# Editing a helical minibinder against a RelE/ParE family toxin

Target, a bacterial type II toxin-antitoxin system RelE/ParE family toxin: MRRVFKTRTFTRSMKKAGLTDAALCAAVEEMHQGLVDADLGGDVVKKRVALPGQGKRGGARTIVATKMAGRWFFLYGFSKNERSNIDKDELRVLQEVARELLGFDDRQLAIALAAGEIVEICDGDDKA

Starting binder, 64 residues: MSEEIEEMMKKAEKMEKNLEKIREKVEKFPNAESKKELKQMIDILLSTVKLMKLLIEEEEKEKQ

Here is the predicted structure of the unmutated complex.
Amino acid sequence: MRRVFKTRTFTRSMKKAGLTDAALCAAVEEMHQGLVDADLGGDVVKKRVALPGQGKRGGARTIVATKMAGRWFFLYGFSKNERSNIDKDELRVLQEVARELLGFDDRQLAIALAAGEIVEICDGDDKA
Amino acid sequence: MSEEIEEMMKKAEKMEKNLEKIREKVEKFPNAESKKELKQMIDILLSTVKLMKLLIEEEEKEKQ
């Protein structure tokens, strides 16, 4: 069963971009089929997500923690106008964070959801 | 204390220590923009893990 999350930090950083949950869910479906923009190692991938009303030029770049199976965590996002890519030290930290998040058991995940530190999206039969 | 509760606490304590080490790395970043964003992420995760530990401790007290 596929479960998709975004961190509170990701949500805040992408608020101005108008990134929708539907666009994130479509991106997860693509990644599940193996379509990522870069496999960065350490269970971290880079994925471009289309922005509604912006077309291809306004796409957000997202960093996602996943083993390409049950759980998907959107950790970090940036636009091309902000930066072209993340550096190696940032990637290392994101990989270490990914390890901790992907290591959550179901109880830990429920606590994080209840505390508002992560938000679950794409539940059930969503129109992705 | 049951073995289940002990294992849950040990896991949460390891997560906390790992996240503290990550925070130390981020403190050394030269780029102020990424430092700020990553520190916020780490602090939020640490807050969550500390909550997990409190809830595990509360469960332990209920079994006594």

The site lay mainly along the target's helices from Asp89 to Ala115, with Tyr76 on a strand and Glu117 in a loop. Nonpolar target residues such as Val93, Leu94, Val97, Phe104 and Ile111 sat among charged ones, including Glu90, Glu96, Glu100, Asp105 and Arg107. The binder covered this surface with two helices and the loop joining them.

All structures and binding effects described here were predicted by computation, not measured. Each round made an edit to the template, meaning the best binder design up to that point.

## Round 1: L19K

Leu19, in the binder's first helix, only grazed target Glu100. With lysine in its place, predicted binding was greatly reduced. Lys19 found no stable partner and the binder shifted, bringing its Met41 against target Tyr76 but losing contacts that included the salt bridge from its Lys11 to target Asp105. The leucine may have supported the binder's own fold, where a charge would be hard to bury.

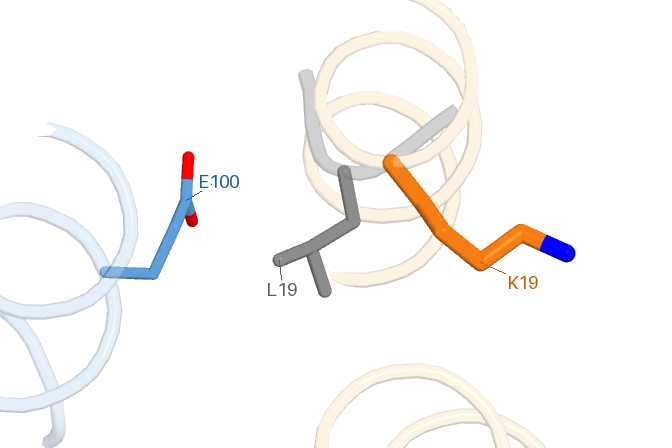
L19K beside target Glu100, with the old side chain in gray, the new one in orange and the target residue in blue. The close-ups each come from a single predicted structure, whose polar contacts are dashed; the text goes by what most predictions agree on, which may be fewer bonds.

## Round 2: I22H

Histidine replaced Ile22, a first-helix residue resting against target Val93 and Glu96. Predicted affinity was lower. His22 kept Glu96 but lost Val93, and binder Asn18 no longer packed against target Glu100. A polar ring probably suited the valine surface less well than a branched hydrocarbon.

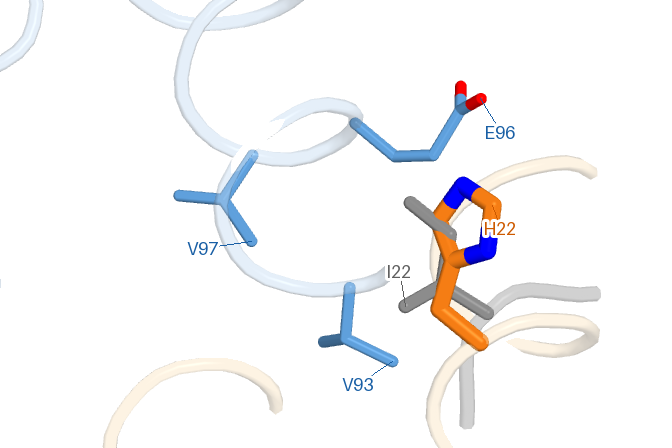
I22H with target Val93, Glu96 and Val97.

## Round 3: K25L

Lys25, in the first helix, formed a salt bridge with target Glu96 while lying near the positive charge of target Arg92. Leucine left predicted binding about the same, and the template was kept. Leu25 leaned against Arg92, so new packing and relief from repulsion may have offset the lost bridge.

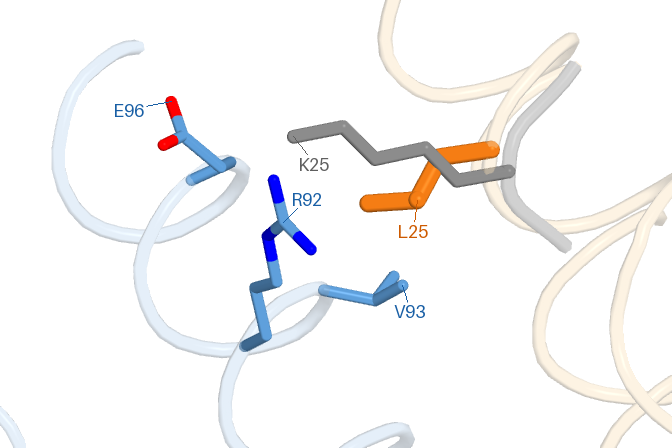
K25L among target Arg92, Val93 and Glu96.

## Round 4: K25N

The same lysine, next to target Glu96 and Arg92, became asparagine. This reduced predicted binding. Asn25 held no steady contact with the target, and the binder adopted a different pose. Asparagine seemingly gave up the salt bridge without supplying the packing that leucine had offered.

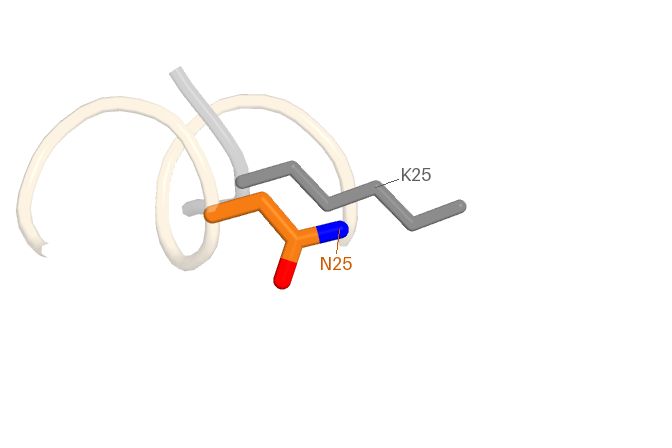
K25N, with the old binder laid onto the new pose and no target residue near enough to draw.

## Round 5: F29L

Phe29, in the binder's connecting loop, lay against target Asp89, Glu90 and Val93. Changing it to leucine improved predicted binding, and the edit entered the template. Leu29 retained Asp89 and Glu90, although both it and binder Ile22 lost touch with Val93. A smaller side chain may have fitted this acidic end of the helix more easily, but the contacts alone did not explain the gain.

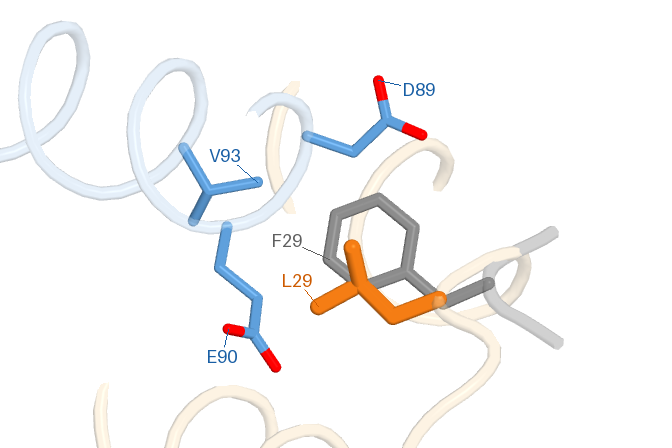
F29L next to target Asp89, Glu90 and Val93.

## Round 6: E59L

Near the end of the binder's second helix, Glu59 made a salt bridge with target Arg107. The leucine variant had lower predicted affinity. Leu59 made no lasting contact with the target, which suggests that a useful charge pair had gone with nothing to replace it.

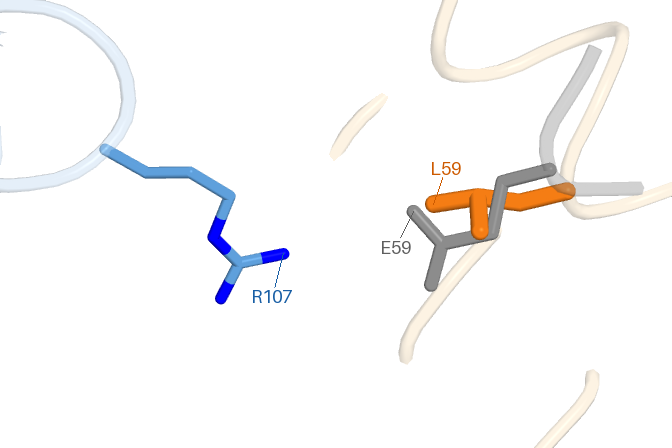
E59L and target Arg107.

## Round 7: K11H

Lys11, in the first helix, formed a salt bridge with target Asp105, hydrogen-bonded to the Gly103 backbone and to Gln108, and also lay along Gln108. Predicted binding was reduced with histidine here. Only the hydrogen bond to Gln108 survived. Shorter and mostly uncharged, histidine probably could not span this polar cluster as lysine had.

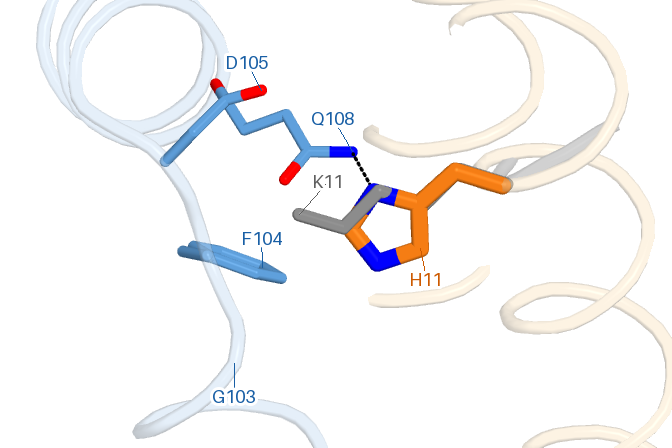
K11H with target Gly103, Phe104, Asp105 and Gln108.

## Round 8: T48L

Thr48, midway along the second helix, touched target Ala112 and Glu117. Leucine gave higher predicted affinity and was carried forward alongside F29L. Leu48 sat against Ala112, with no new partner evident in this comparison. Its larger nonpolar surface may have suited that neighborhood, and leucine also favors a helix more than threonine does.

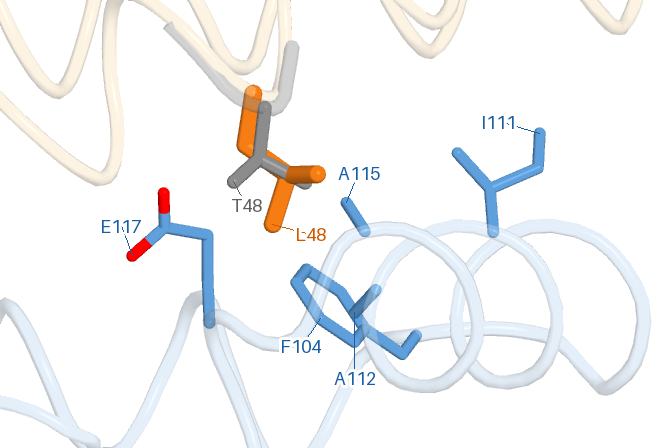
T48L among target Phe104, Ile111, Ala112, Ala115 and Glu117.

## Round 9: N18R

Asn18, in the first helix, rested on target Glu100 and hydrogen-bonded to it. Predicted binding was essentially unchanged by arginine, which was not adopted. Arg18 formed a salt bridge with Glu100 but also approached target Arg99, so attraction and repulsion may have cancelled.

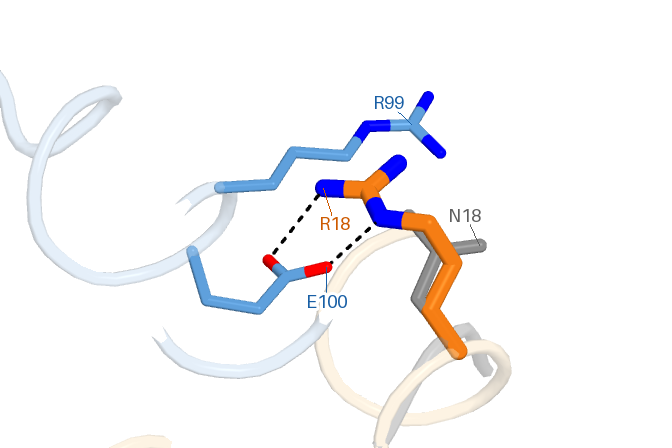
N18R beside target Arg99 and Glu100.

## Round 10: E37Y

Glu37, early in the second helix, lay against target Tyr76. When it became tyrosine, predicted affinity was much lower. The binder took a different pose, in which Tyr37 hydrogen-bonded to the backbone of target Glu82 and pressed against Arg83. These contacts apparently made a poor substitute for the earlier arrangement.

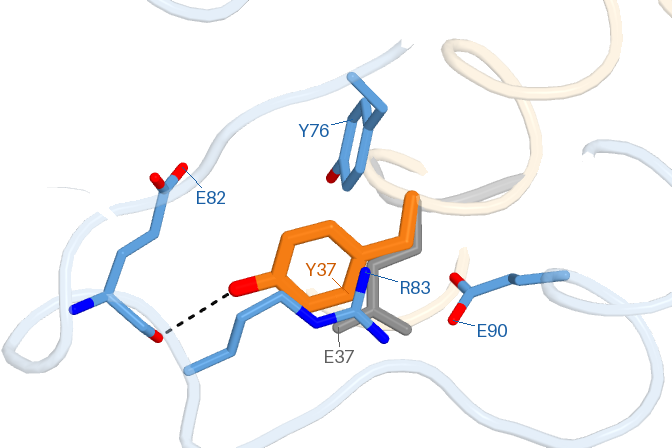
E37Y with target Tyr76, Glu82, Arg83 and Glu90, the old binder laid onto the new pose.

## Round 11: E37R

Arginine was next substituted for binder Glu37, the neighbor of target Tyr76. Predicted binding was reduced. The pose again changed, leaving Arg37 against target Arg83. Repulsion between the positive charges may have contributed, as may the move away from Tyr76 that this variant shared with the tyrosine one.

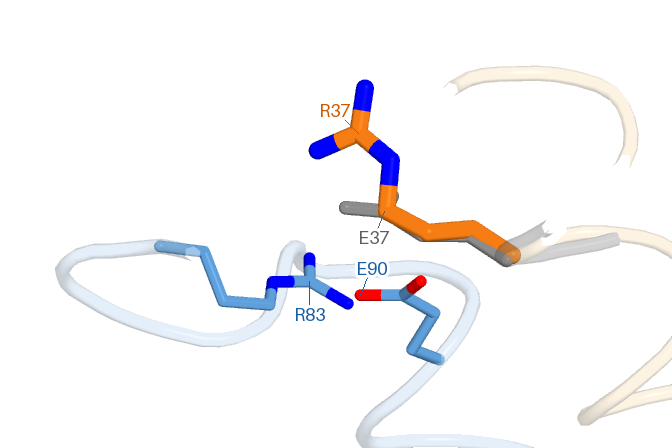
E37R with target Arg83 and Glu90, the old binder laid onto the new pose.

## Round 12: I44D

Ile44, in the second helix, was in contact with target Glu117. Aspartate improved predicted binding and joined F29L and T48L in the template. Asp44 sat near the like charge of Glu117, so its own contacts did not explain the result. The benefit may have been indirect: binder Glu37 gained a hydrogen bond to target Tyr76, while binder Leu38 and Leu45 settled against target Glu90 and Glu117, respectively.

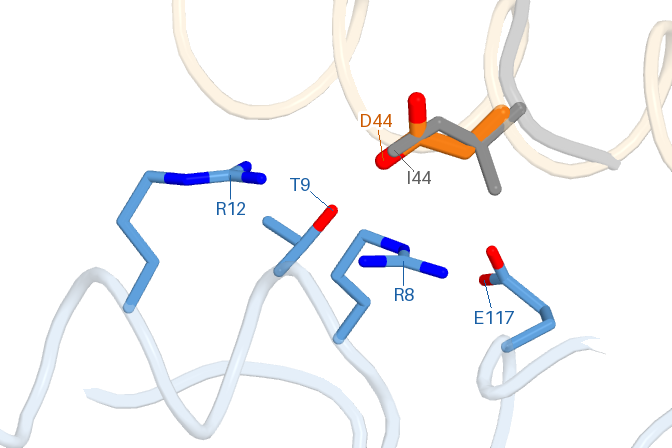
I44D among target Arg8, Thr9, Arg12 and Glu117.

## Round 13: L38F

Leu38, in the second helix, nestled among target Tyr76, Glu90 and Leu94. Predicted affinity held about level with phenylalanine, so leucine stayed. Phe38 kept those partners and also reached target Val93. There seemed to be room for a ring, but little to gain from it.

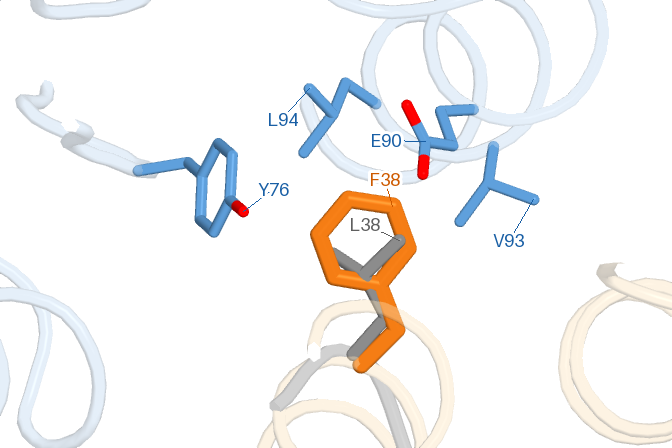
L38F with target Tyr76, Glu90, Val93 and Leu94.

## Round 14: S34A

Ser34, near the start of the second helix, hydrogen-bonded to target Glu90. Alanine made no appreciable difference to predicted binding and was not retained. Ala34 rested on Glu90 without bonding to it, and binder Glu37 lost its hydrogen bond to target Tyr76. Packing and alanine's preference for helices may have compensated, or those bonds may have been worth little.

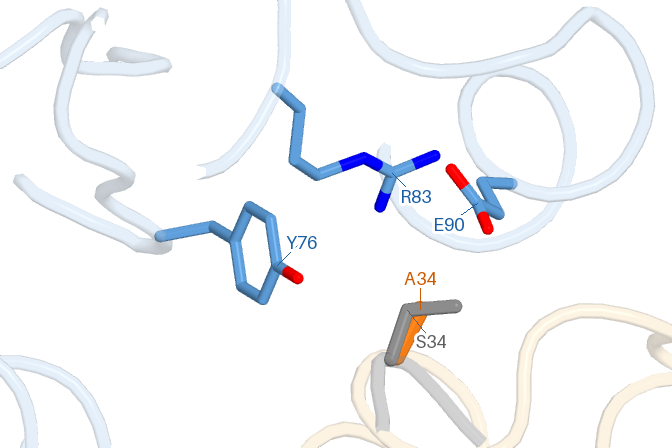
S34A near target Tyr76, Arg83 and Glu90.

## Round 15: E37F

Binder Glu37, which by now both touched and hydrogen-bonded to target Tyr76, was changed to phenylalanine. Predicted binding was about unchanged, and the template kept glutamate. Phe37 spread across target Thr9, Phe10, Ser13, Leu75 and Tyr76, perhaps trading the hydrogen bond for buried surface. Unlike tyrosine and arginine, it stayed with Tyr76. Those variants lacked I44D, however, so the contrast cannot be assigned to the side chain alone.

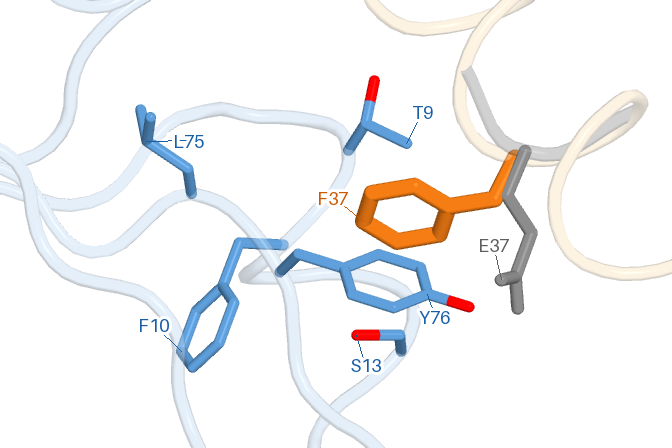
E37F with target Thr9, Phe10, Ser13, Leu75 and Tyr76.

## Round 16: M41L

Met41, in the second helix, reached target Thr9, Leu94 and Val97. The leucine variant had similar predicted affinity and was set aside. Leu41 kept Thr9 and Val97 while exchanging Leu94 for target Thr7, suggesting that either nonpolar side chain could fill this space.

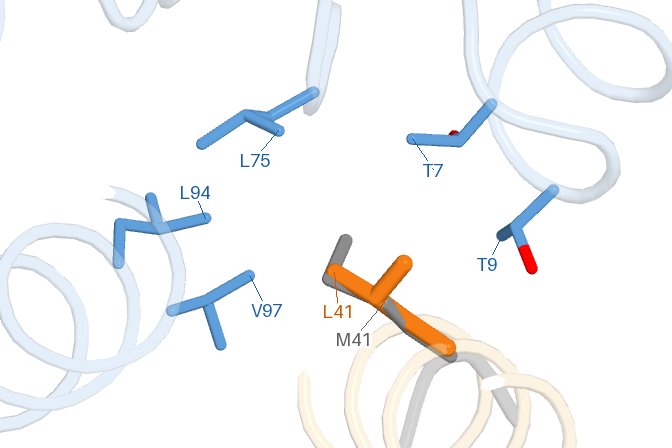
M41L among target Thr7, Thr9, Leu75, Leu94 and Val97.

## Round 17: L51K

Leu51, in the second helix, leaned on target Ile111. With lysine, predicted binding stayed much as before, and the template was unaltered. Lys51 lost Ile111 and merely brushed target Ala115. The position probably lay at the rim of the interface, where a charge could point into water.

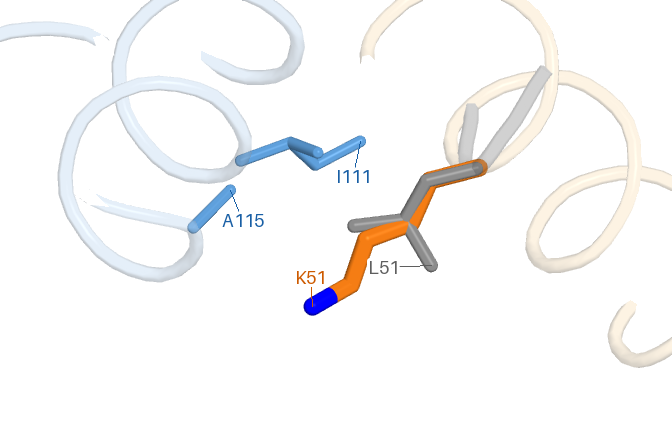
L51K beside target Ile111 and Ala115.

## Round 18: M15F

Met15, in the first helix, sat against target Phe104. Phenylalanine left predicted affinity practically unchanged and was not carried forward. Phe15 kept that contact and added target Glu100, but binder Lys11 lost its hydrogen bond to target Gly103 and its packing with Gln108. The ring's gain may have come at its neighbor's expense.

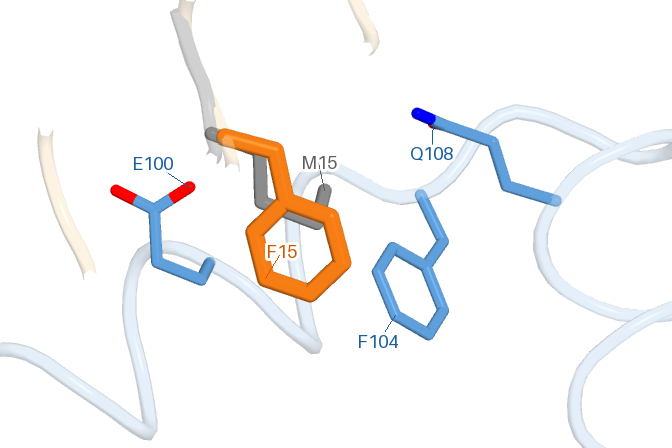
M15F with target Glu100, Phe104 and Gln108.

## The final design

The best design combined F29L+T48L+I44D. Its predicted binding was greatly improved over the start, and its interface was modelled with confidence.

Final binder: MSEEIEEMMKKAEKMEKNLEKIREKVEKLPNAESKKELKQMIDDLLSLVKLMKLLIEEEEKEKQ

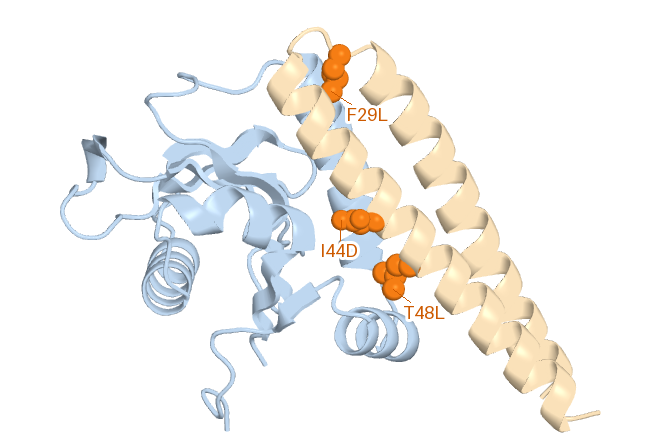
The whole final complex, with the target in pale blue, the binder in pale orange and the side chains of F29L+T48L+I44D as orange spheres.

## What this target wants from a binder

The predictions favored a nonpolar binder face along the target's helices. Binder Ile22, Val26, Leu38 and Met41 covered the target's Val93, Leu94 and Val97 patch, while binder Met15, Leu48, Met52 and Leu55 covered the region of Phe104, Ile111 and Ala112. Leucine was preferred to phenylalanine at binder position 29 and to threonine at 48. Aspartate was preferred to isoleucine at 44, for reasons that remained unclear.

Around that face, the models favored long, charged side chains with complementary partners: binder Lys11 for target Asp105 and its neighbors, and binder Glu59 for target Arg107. Binder position 25 accepted lysine or leucine, both of which reached the target, and position 37 accepted glutamate or phenylalanine, both of which stayed against target Tyr76. The alternatives tried at binder positions 15, 18, 34, 38, 41 and 51 were tolerated without predicted benefit, even when they added contacts.

The predictions argued most strongly against lysine at binder position 19 and tyrosine at 37, both of which moved the binder on the target. They also disfavored histidine at 11 or 22, asparagine at 25, arginine at 37 and leucine at 59.